A glutamate set in a helix, with glycines close on either side, marks this site on a polyketide cyclase from Actinomycetes. The binder is a 117-residue nanobody.

Target sequence: MARRDLVTGATTEVTVTVDLPPERVWDLAVDVTRIGEWSPECVRAGWTSRAGAVPRAGDRFRARNRYPDGFVATVECVVTEAVRPAVFAWVVLDDARDAARPGSLWRYDLRAAGKGTVVTQTFTHGPGLTGLREGAESGLGPEVVAGRLAQLRRNMTVTLRAMAGAAGR

Starting nanobody: QVQLQESGGGLVQAGGSLRLSCKASGIISSNPVMTWYRQAPGKERELVALIIPGSLTHTVDSVKGRFTISRDNVQNTVYLEMNNLKPEDTAVYYCNAKRSSSGIDYWGQGTQVTVSS

Here is the predicted structure of the unmutated complex.
Amino acid sequence: MARRDLVTGATTEVTVTVDLPPERVWDLAVDVTRIGEWSPECVRAGWTSRAGAVPRAGDRFRARNRYPDGFVATVECVVTEAVRPAVFAWVVLDDARDAARPGSLWRYDLRAAGKGTVVTQTFTHGPGLTGLREGAESGLGPEVVAGRLAQLRRNMTVTLRAMAGAAGR
Amino acid sequence: QVQLQESGGGLVQAGGSLRLSCKASGIISSNPVMTWYRQAPGKERELVALIIPGSLTHTVDSVKGRFTISRDNVQNTVYLEMNNLKPEDTAVYYCNAKRSSSGIDYWGQGTQVTVSS
């Protein structure tokens, strides 16, 4: 009997409106070195590929996350799409480091709305091995997935609002 | 060579409290899912509580509100705080860690909890 995969494809998104043109918002979103200014989870990040002025698909960055219990994790990320000023997307690798089978997929979608920008950030769980997958497979699957998606939605809301606040300065 | 060691079990009267500890030694390369299971005589091992990365915790309905799982990553220790214990909680309690990259489970030897009426 095939096991139901409750984790692959699990997704959530947050949408906010920012009072800046899409180019300005995109430039904030792609500056991974500033992610620690807005993310409640990611402490810092830095590019590990050869630096260019504009990120592009295939570029890599490393992020350091701190969790409430004091655990610190380093994750590897690969940019999958970067189309200024509309899209910035990346995957987070699992231990297998296969970008075609990532732990998660993340994206910003930006759309002009008058003088401002509608920003949507989306998280999708990939086919990779993650602590969430292990937890969901331990016998409380739907509850575990729902709890993590709710936590992610809260963190993403904080992130987007912090970026919007920084952009307004 | 990961070893898990449970402690804190014992004999307690109904309504009492115990705190179980699960100390990990050896190399665990990631923040694993840590789980408490229990097994009463003649019954199958059952999940009690788990903690996943991000400090998300879950407990089964039969112990909800009475048991709390937590983690101290400095001490490499996971706890199960058990309050308002009932005779039905009598079991051997096992700690489990799953190493996601290898798929290998690590189990402790268990600690006995006996709740007298």

Numbering runs sequentially along each chain, not by an antibody scheme. The glutamate is target E134, and binder V33, K98 and S100 start out against it. Every structure and binding effect here is predicted by computation, and none is measured at the bench. Each mutant is built on the reference, the best design so far, and compared with it.

The first mutation is L to Y at position 50, in CDR2, where the leucine only grazes target G135, S138 and V144. With tyrosine in place, the binder is predicted to underperform the starting design by a wide margin. No reliable pose emerges, perhaps because a rigid ring lacks room so near the target's helices. L50 stays.

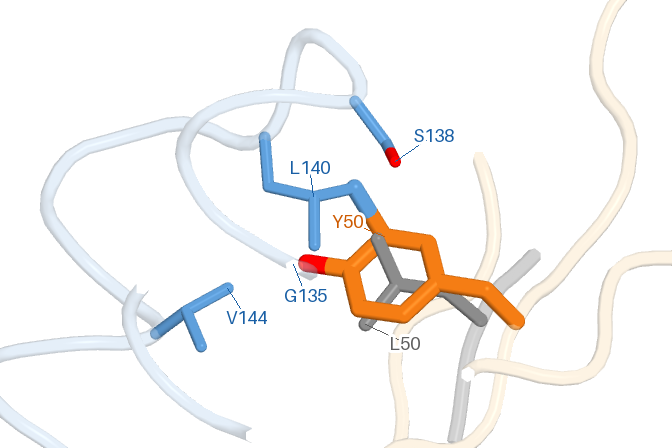
L to Y at position 50, with the old side chain gray, the new one orange, and target G135, S138, L140 and V144 blue. The close-ups each come from a single predicted structure, whose polar contacts are dashed; the text follows the consensus of the predictions, so the two can differ.

Next is V to I at position 33, in CDR1, where valine rests on target G131, E134 and G135. After this mutation, the predicted affinity is much lower. The mutant cannot be placed with confidence, leaving no contacts to explain why one added carbon costs so much here. V33 stays.

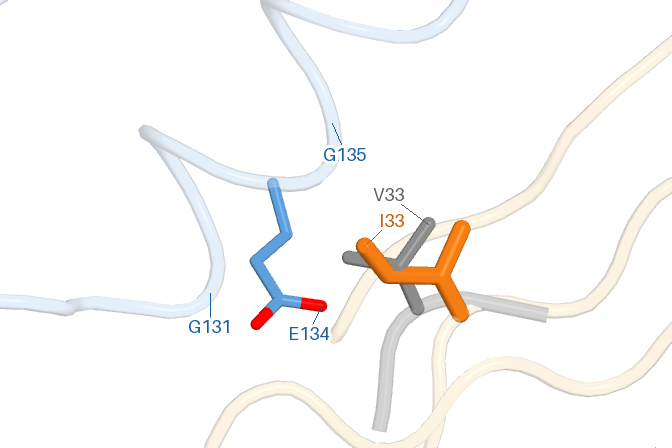
V to I at position 33, beside target G131, E134 and G135.

In CDR2, binder P53 lies against target G131. Given P to G at position 53, the mutant is expected to fall short of the reference. Its pose is uncertain. Glycine removes both the ring's packing surface and its restraint on the backbone, and either loss could matter. The proline is kept.

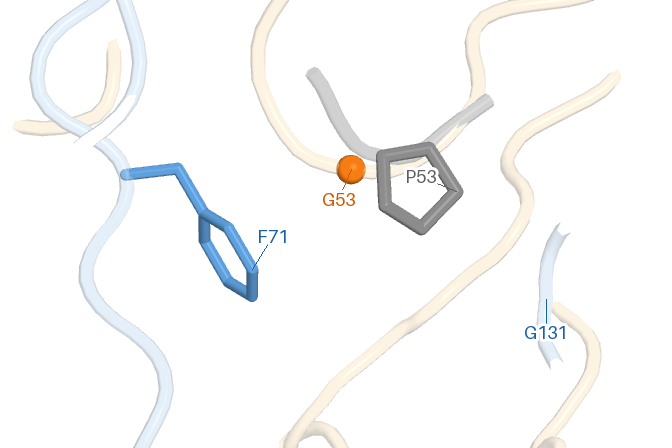
P to G at position 53, with target F71 and G131.

In CDR3, binder S100 touches target E134 and forms a backbone hydrogen bond with it. The mutation is S to R at position 100, and the computed outcome is an improvement. Arginine preserves those contacts, packs against target L129 and forms a salt bridge with target D95. Its length and positive charge probably let it use an acid that serine cannot reach. This mutant becomes the reference.

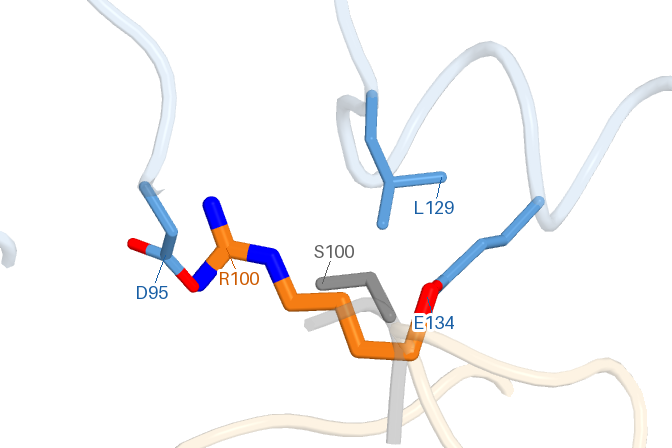
S to R at position 100, with target D95, L129 and E134.

Further along CDR3, binder S102 has no lasting contact with the target. S to R at position 102 is predicted to be strongly beneficial for binding. The new arginine lies against target D95 and pairs with its charge. Nearby, binder R99 gains a salt bridge to target D95, binder R100 gains one to target E137, and binder K98 settles against target E134. A more positive loop seems to seat better across this acidic patch. R102 is carried forward.

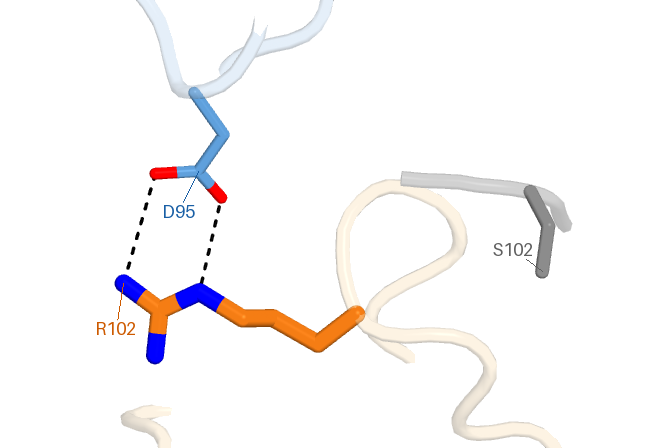
S to R at position 102 near target D95, with the old binder laid onto the new pose.

One mutant combines S to H at position 29, P to N at position 53 and R to G at position 102. The serine, in CDR1, brushes target F71, the proline rests on target G131, and the arginine pairs with target D95. With these in place, the binder greatly underperforms the reference in the prediction. Binder H29 remains marginal, N53 meets target Y67, and G102 loses touch with the target. Hydrogen bonds from binder S55 to target D69 and from binder R100 to target E134 also go. Losing R102 is a plausible cause, though it is not isolated. The reference stands.

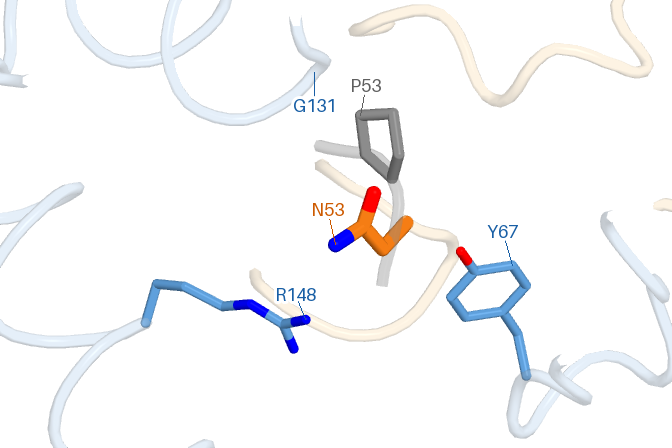
P to N at position 53, with target Y67, G131 and R148.

S to G at position 30 comes together with G to F at position 54. The CDR1 serine has no stable partner, while the CDR2 glycine makes a backbone hydrogen bond to target Q151. After both mutations, the modelled affinity is higher. Binder F54 retains that bond and lays its ring against target Y67, L132 and R148, while binder G30 stays unengaged. Binder R99 lets go of target D95, and binder R100 of target L129. New nonpolar packing is the likeliest explanation, but the two mutations are not tested separately. Both enter the reference.

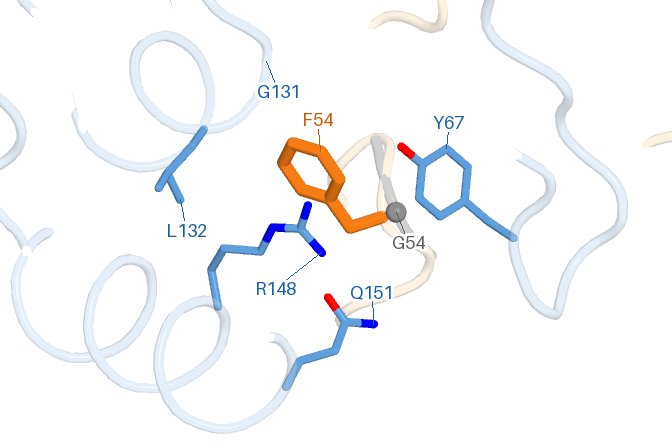
G to F at position 54, among target Y67, G131, L132, R148 and Q151.

The next pair, both in CDR2, is F to Y at position 54 and L to F at position 56. The phenylalanine sits against target Y67, L132 and R148, and the leucine against target R148 and Q151. Given these mutations, binding is expected to fall far short of the reference. Binder Y54 keeps the ring's contacts and adds target G131, but binder F56 moves to target V144 and G147. Binder H58 loses target V144, and binder K64 loses its salt bridge to target E143. The added bulk may shift how the loop sits. Neither mutation is kept.

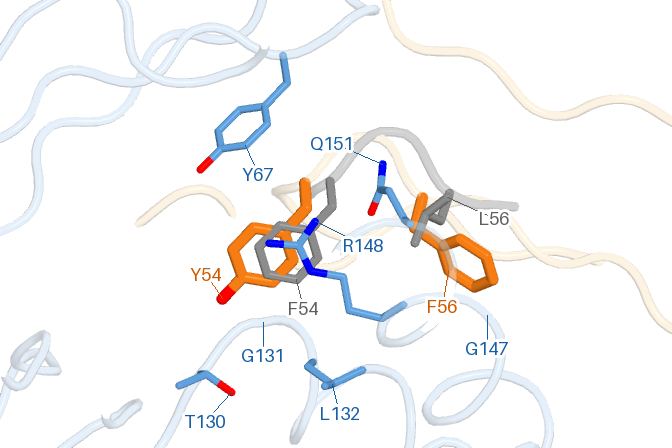
F to Y at position 54 and L to F at position 56, with target Y67, G131, L132, G147, R148 and Q151.

Binder D105, in CDR3, makes no persistent target contact. The mutation is D to N at position 105, and the predicted outcome is essentially no change. Asparagine also finds no partner, so this charge is probably too far from the target's acids to matter. D105 stays.

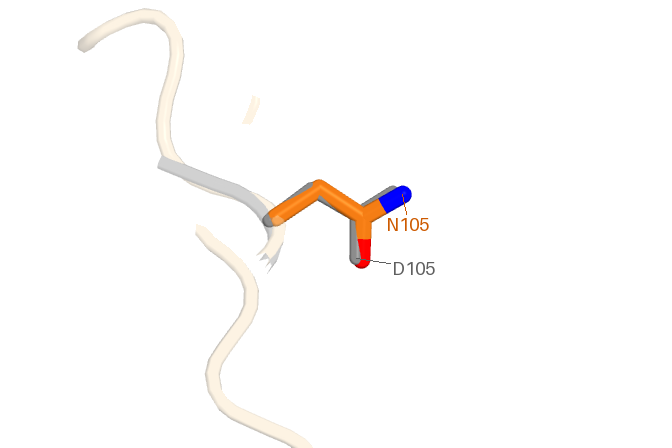
D to N at position 105, with no target residue close enough to draw.

Binder K98, also in CDR3, leans on target E134. K to R at position 98 is predicted to be roughly neutral for binding. Arginine leans on the same glutamate, which suggests that either long, positive side chain serves here. The reference keeps its lysine.

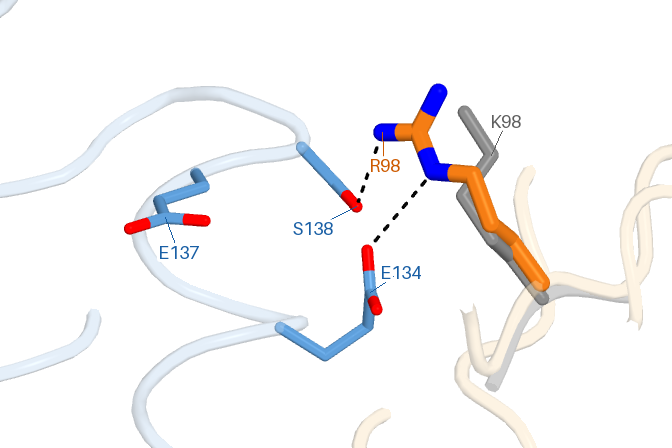
K to R at position 98, with target E134, E137 and S138.

Another mutant carries S to L at position 55, S to Y at position 101 and R to N at position 102. Binder S55, in CDR2, touches target P68 and hydrogen-bonds to the backbone and side chain of target D69. Binder S101 touches target L129 and hydrogen-bonds to target D95, the partner of binder R102. With all three in place, the binder is predicted to underperform the reference severely. No dependable pose is found. Removing polar contacts from two loops at once may be the cause, and the mutant is dropped.

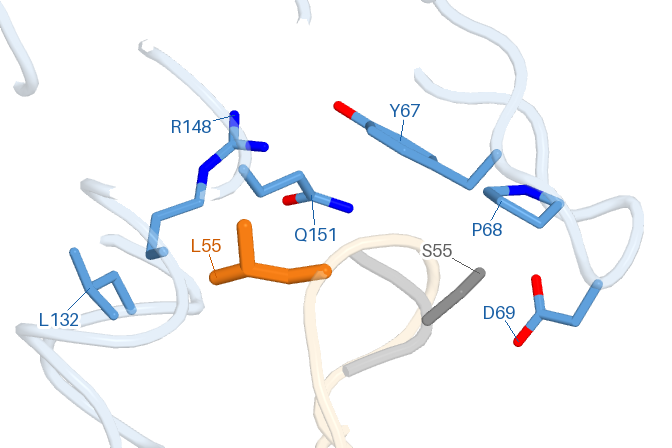
S to L at position 55, with the mutant laid onto the earlier design's pose near target Y67, P68 and D69.

H to A at position 58 is paired with K to D at position 98. The CDR2 histidine covers target E143 and V144, and the lysine touches target E134. After these mutations, the computed affinity is lower. Binder A58 contacts target L140 and E143, binder D98 hydrogen-bonds to target S138, and binder R99 gains a salt bridge to target E134. The smaller side chain at 58, the new acid near the target's glutamates, or both could account for the decline. The reference is unchanged.

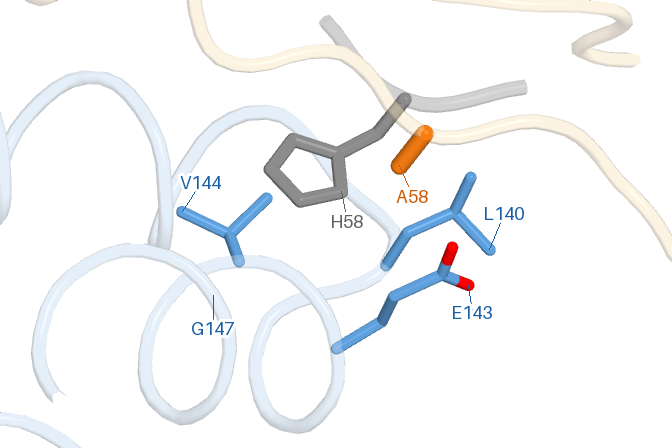
H to A at position 58, with target L140, E143, V144 and G147.

Binder V33 now rests on target E134 and G135. Given V to L at position 33, the mutant is expected to roughly equal the reference. Leucine touches the same residues, while binder R99 regains target D95 and binder R100 regains target L129. This background apparently accommodates a larger aliphatic side chain without profiting from it. V33 stays.

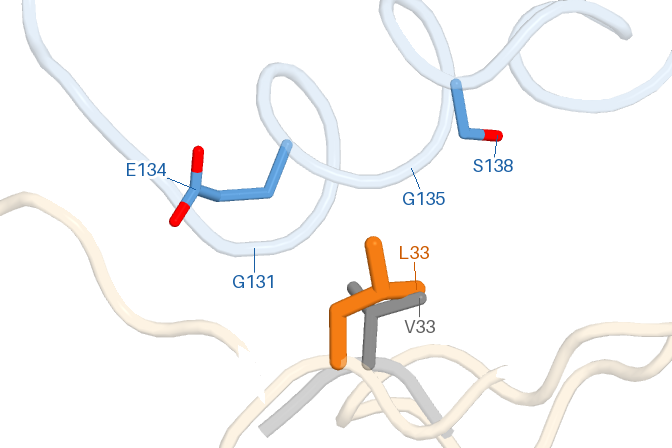
V to L at position 33, with target G131, E134, G135 and S138.

Binder P53 meets target G131, and binder F54 meets target Y67, L132, R148 and Q151. Two mutations are made: P to G at position 53 and F to Y at position 54. The predicted outcome is a steep decline. The glycine holds no contact, and the tyrosine lies on target Y67 and P68, without the backbone bond to target Q151. Binder S55 loses its hold on target P68 and D69. CDR2 may rearrange without its proline, although the added hydroxyl could also contribute. Both mutations are discarded.

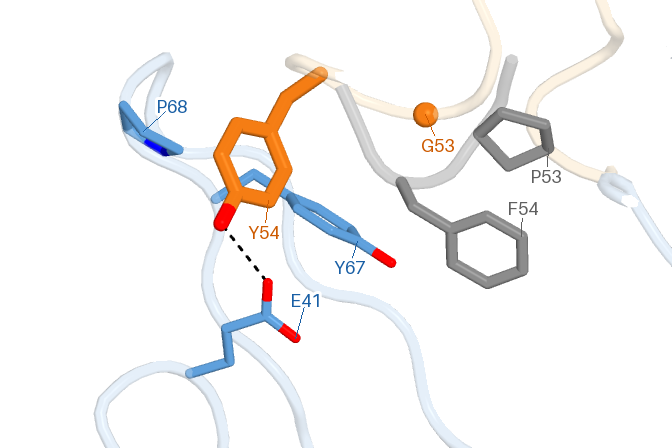
P to G at position 53 and F to Y at position 54 near target E41, Y67 and P68, with the old binder laid onto the new pose.

Next come V to I at position 33, S to G at position 55 and R to K at position 102. On the target, the valine touches E134 and G135, the serine P68 and D69, and the arginine D95. Together the mutations are predicted to be about neutral. Isoleucine keeps valine's contacts, glycine only skims target Y67, P68 and D69, and lysine preserves the salt bridge. Binder R99 replaces R100 in pairing with target E134, and binder S101 loses its hydrogen bond to target D95. Isoleucine was very costly in the starting design, so its effect seems to depend on the surrounding sequence. The reference stands.

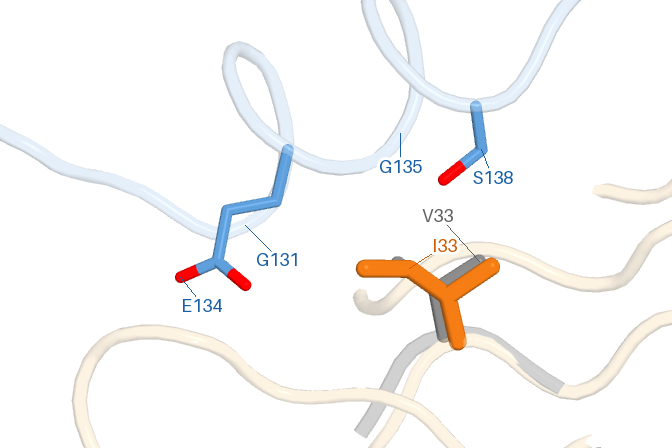
V to I at position 33, with target G131, E134, G135 and S138.

A further mutant has L to N at position 50, F to N at position 54 and R to H at position 102. The leucine lightly touches the target around G135, the phenylalanine covers target Y67, L132 and R148, and the arginine pairs with target D95. With these in place, the modelled binder performs far below the reference. Binder N50 hydrogen-bonds to the backbone of target G135, but binder N54 loses target L132 and binder H102 hardly reaches target D95. The new bond probably cannot repay the lost ring and charge, though the individual costs are unknown. None is kept.

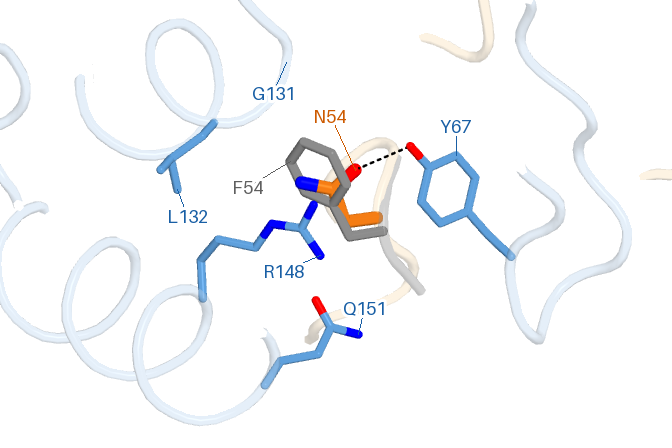
F to N at position 54, with target Y67, G131, L132, R148 and Q151.

S to V at position 29 and N to E at position 31, both in CDR1, join K to R at position 98. The serine has no steady partner, the asparagine rests on target F71, and the lysine on target E134. After these mutations, the predicted affinity is higher. Binder V29 stays unengaged and E31 remains on target F71. Binder R98 now forms a salt bridge with target E134, and binder R99 with target D95. Since R98 alone was neutral, the gain seems to need at least one CDR1 mutation, but the contacts do not show why. All three are carried forward.

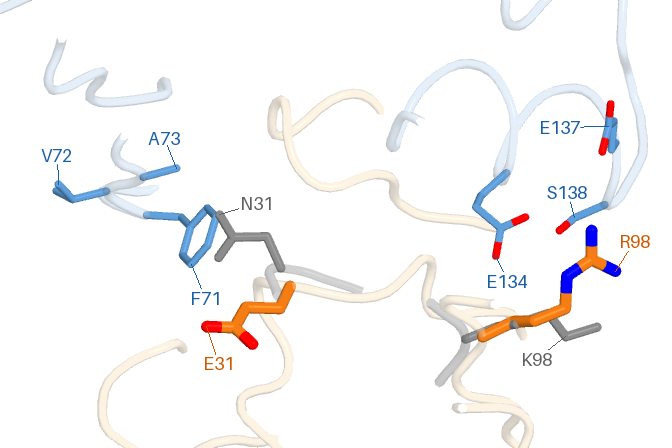
K to R at position 98 and N to E at position 31, with target F71, E134, E137 and S138.

R to F at position 99 is combined with R to M at position 100. The first arginine pairs with target D95, and the second with target E134 and E137. Given these mutations, the mutant is expected to fall short of the reference. Binder F99 merely brushes target E134, while binder M100 lies along target L129, T130 and E134. Binder S101 loses target D95 and L129. Nonpolar contact appears to be a poor substitute for charge pairing here, and both arginines stay.

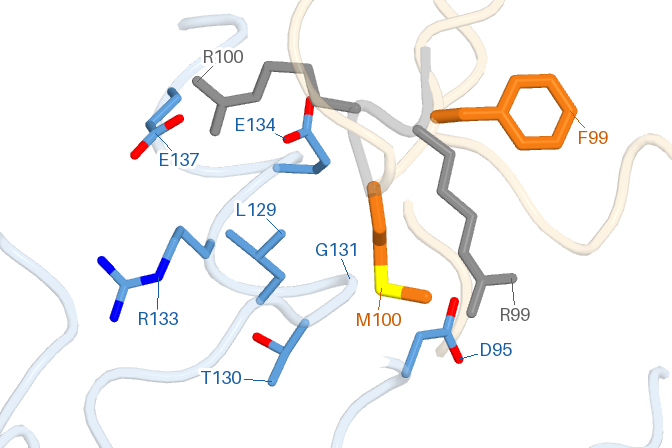
R to F at position 99 and R to M at position 100, with target D95, L129, T130, E134 and E137.

The best design overall differs from the start by V29, G30, E31, F54, R98, R100 and R102. It is predicted to bind far better than the starting nanobody, and its interface is modelled with confidence.

Final nanobody: QVQLQESGGGLVQAGGSLRLSCKASGIIVGEPVMTWYRQAPGKERELVALIIPFSLTHTVDSVKGRFTISRDNVQNTVYLEMNNLKPEDTAVYYCNARRRSRGIDYWGQGTQVTVSS

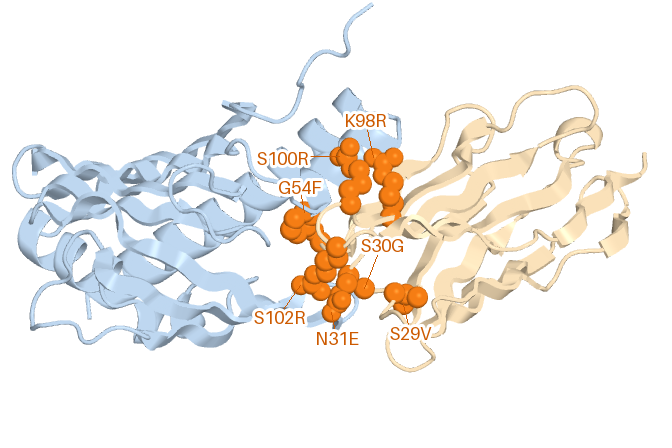
The whole final complex, with the target pale blue, the binder pale orange, and side chains that differ from the start as orange spheres.

The predictions favor, above all, a positive CDR3 facing target D95, E134 and E137. Arginines at binder positions 100 and 102 each help as single mutations, while R98 and R99 add salt bridges and S101 a hydrogen bond. Lysine at 102 is tolerated in one combination. In CDR2, they favor proline at 53 against target G131 and phenylalanine at 54 against target Y67, L132 and R148, although that ring arrives together with binder G30. Around these, binder S55 hydrogen-bonds to target D69, binder L56 and H58 cover the helical stretch from target E143 to Q151, and an aliphatic residue at binder position 33 meets target E134 and G135, with valine the safest choice.

The predictions disfavor tyrosine at binder position 50 and glycine at 53. On the evidence of combined mutations only, they also disfavor removing positive charge from CDR3 and enlarging positions 54 and 56 together.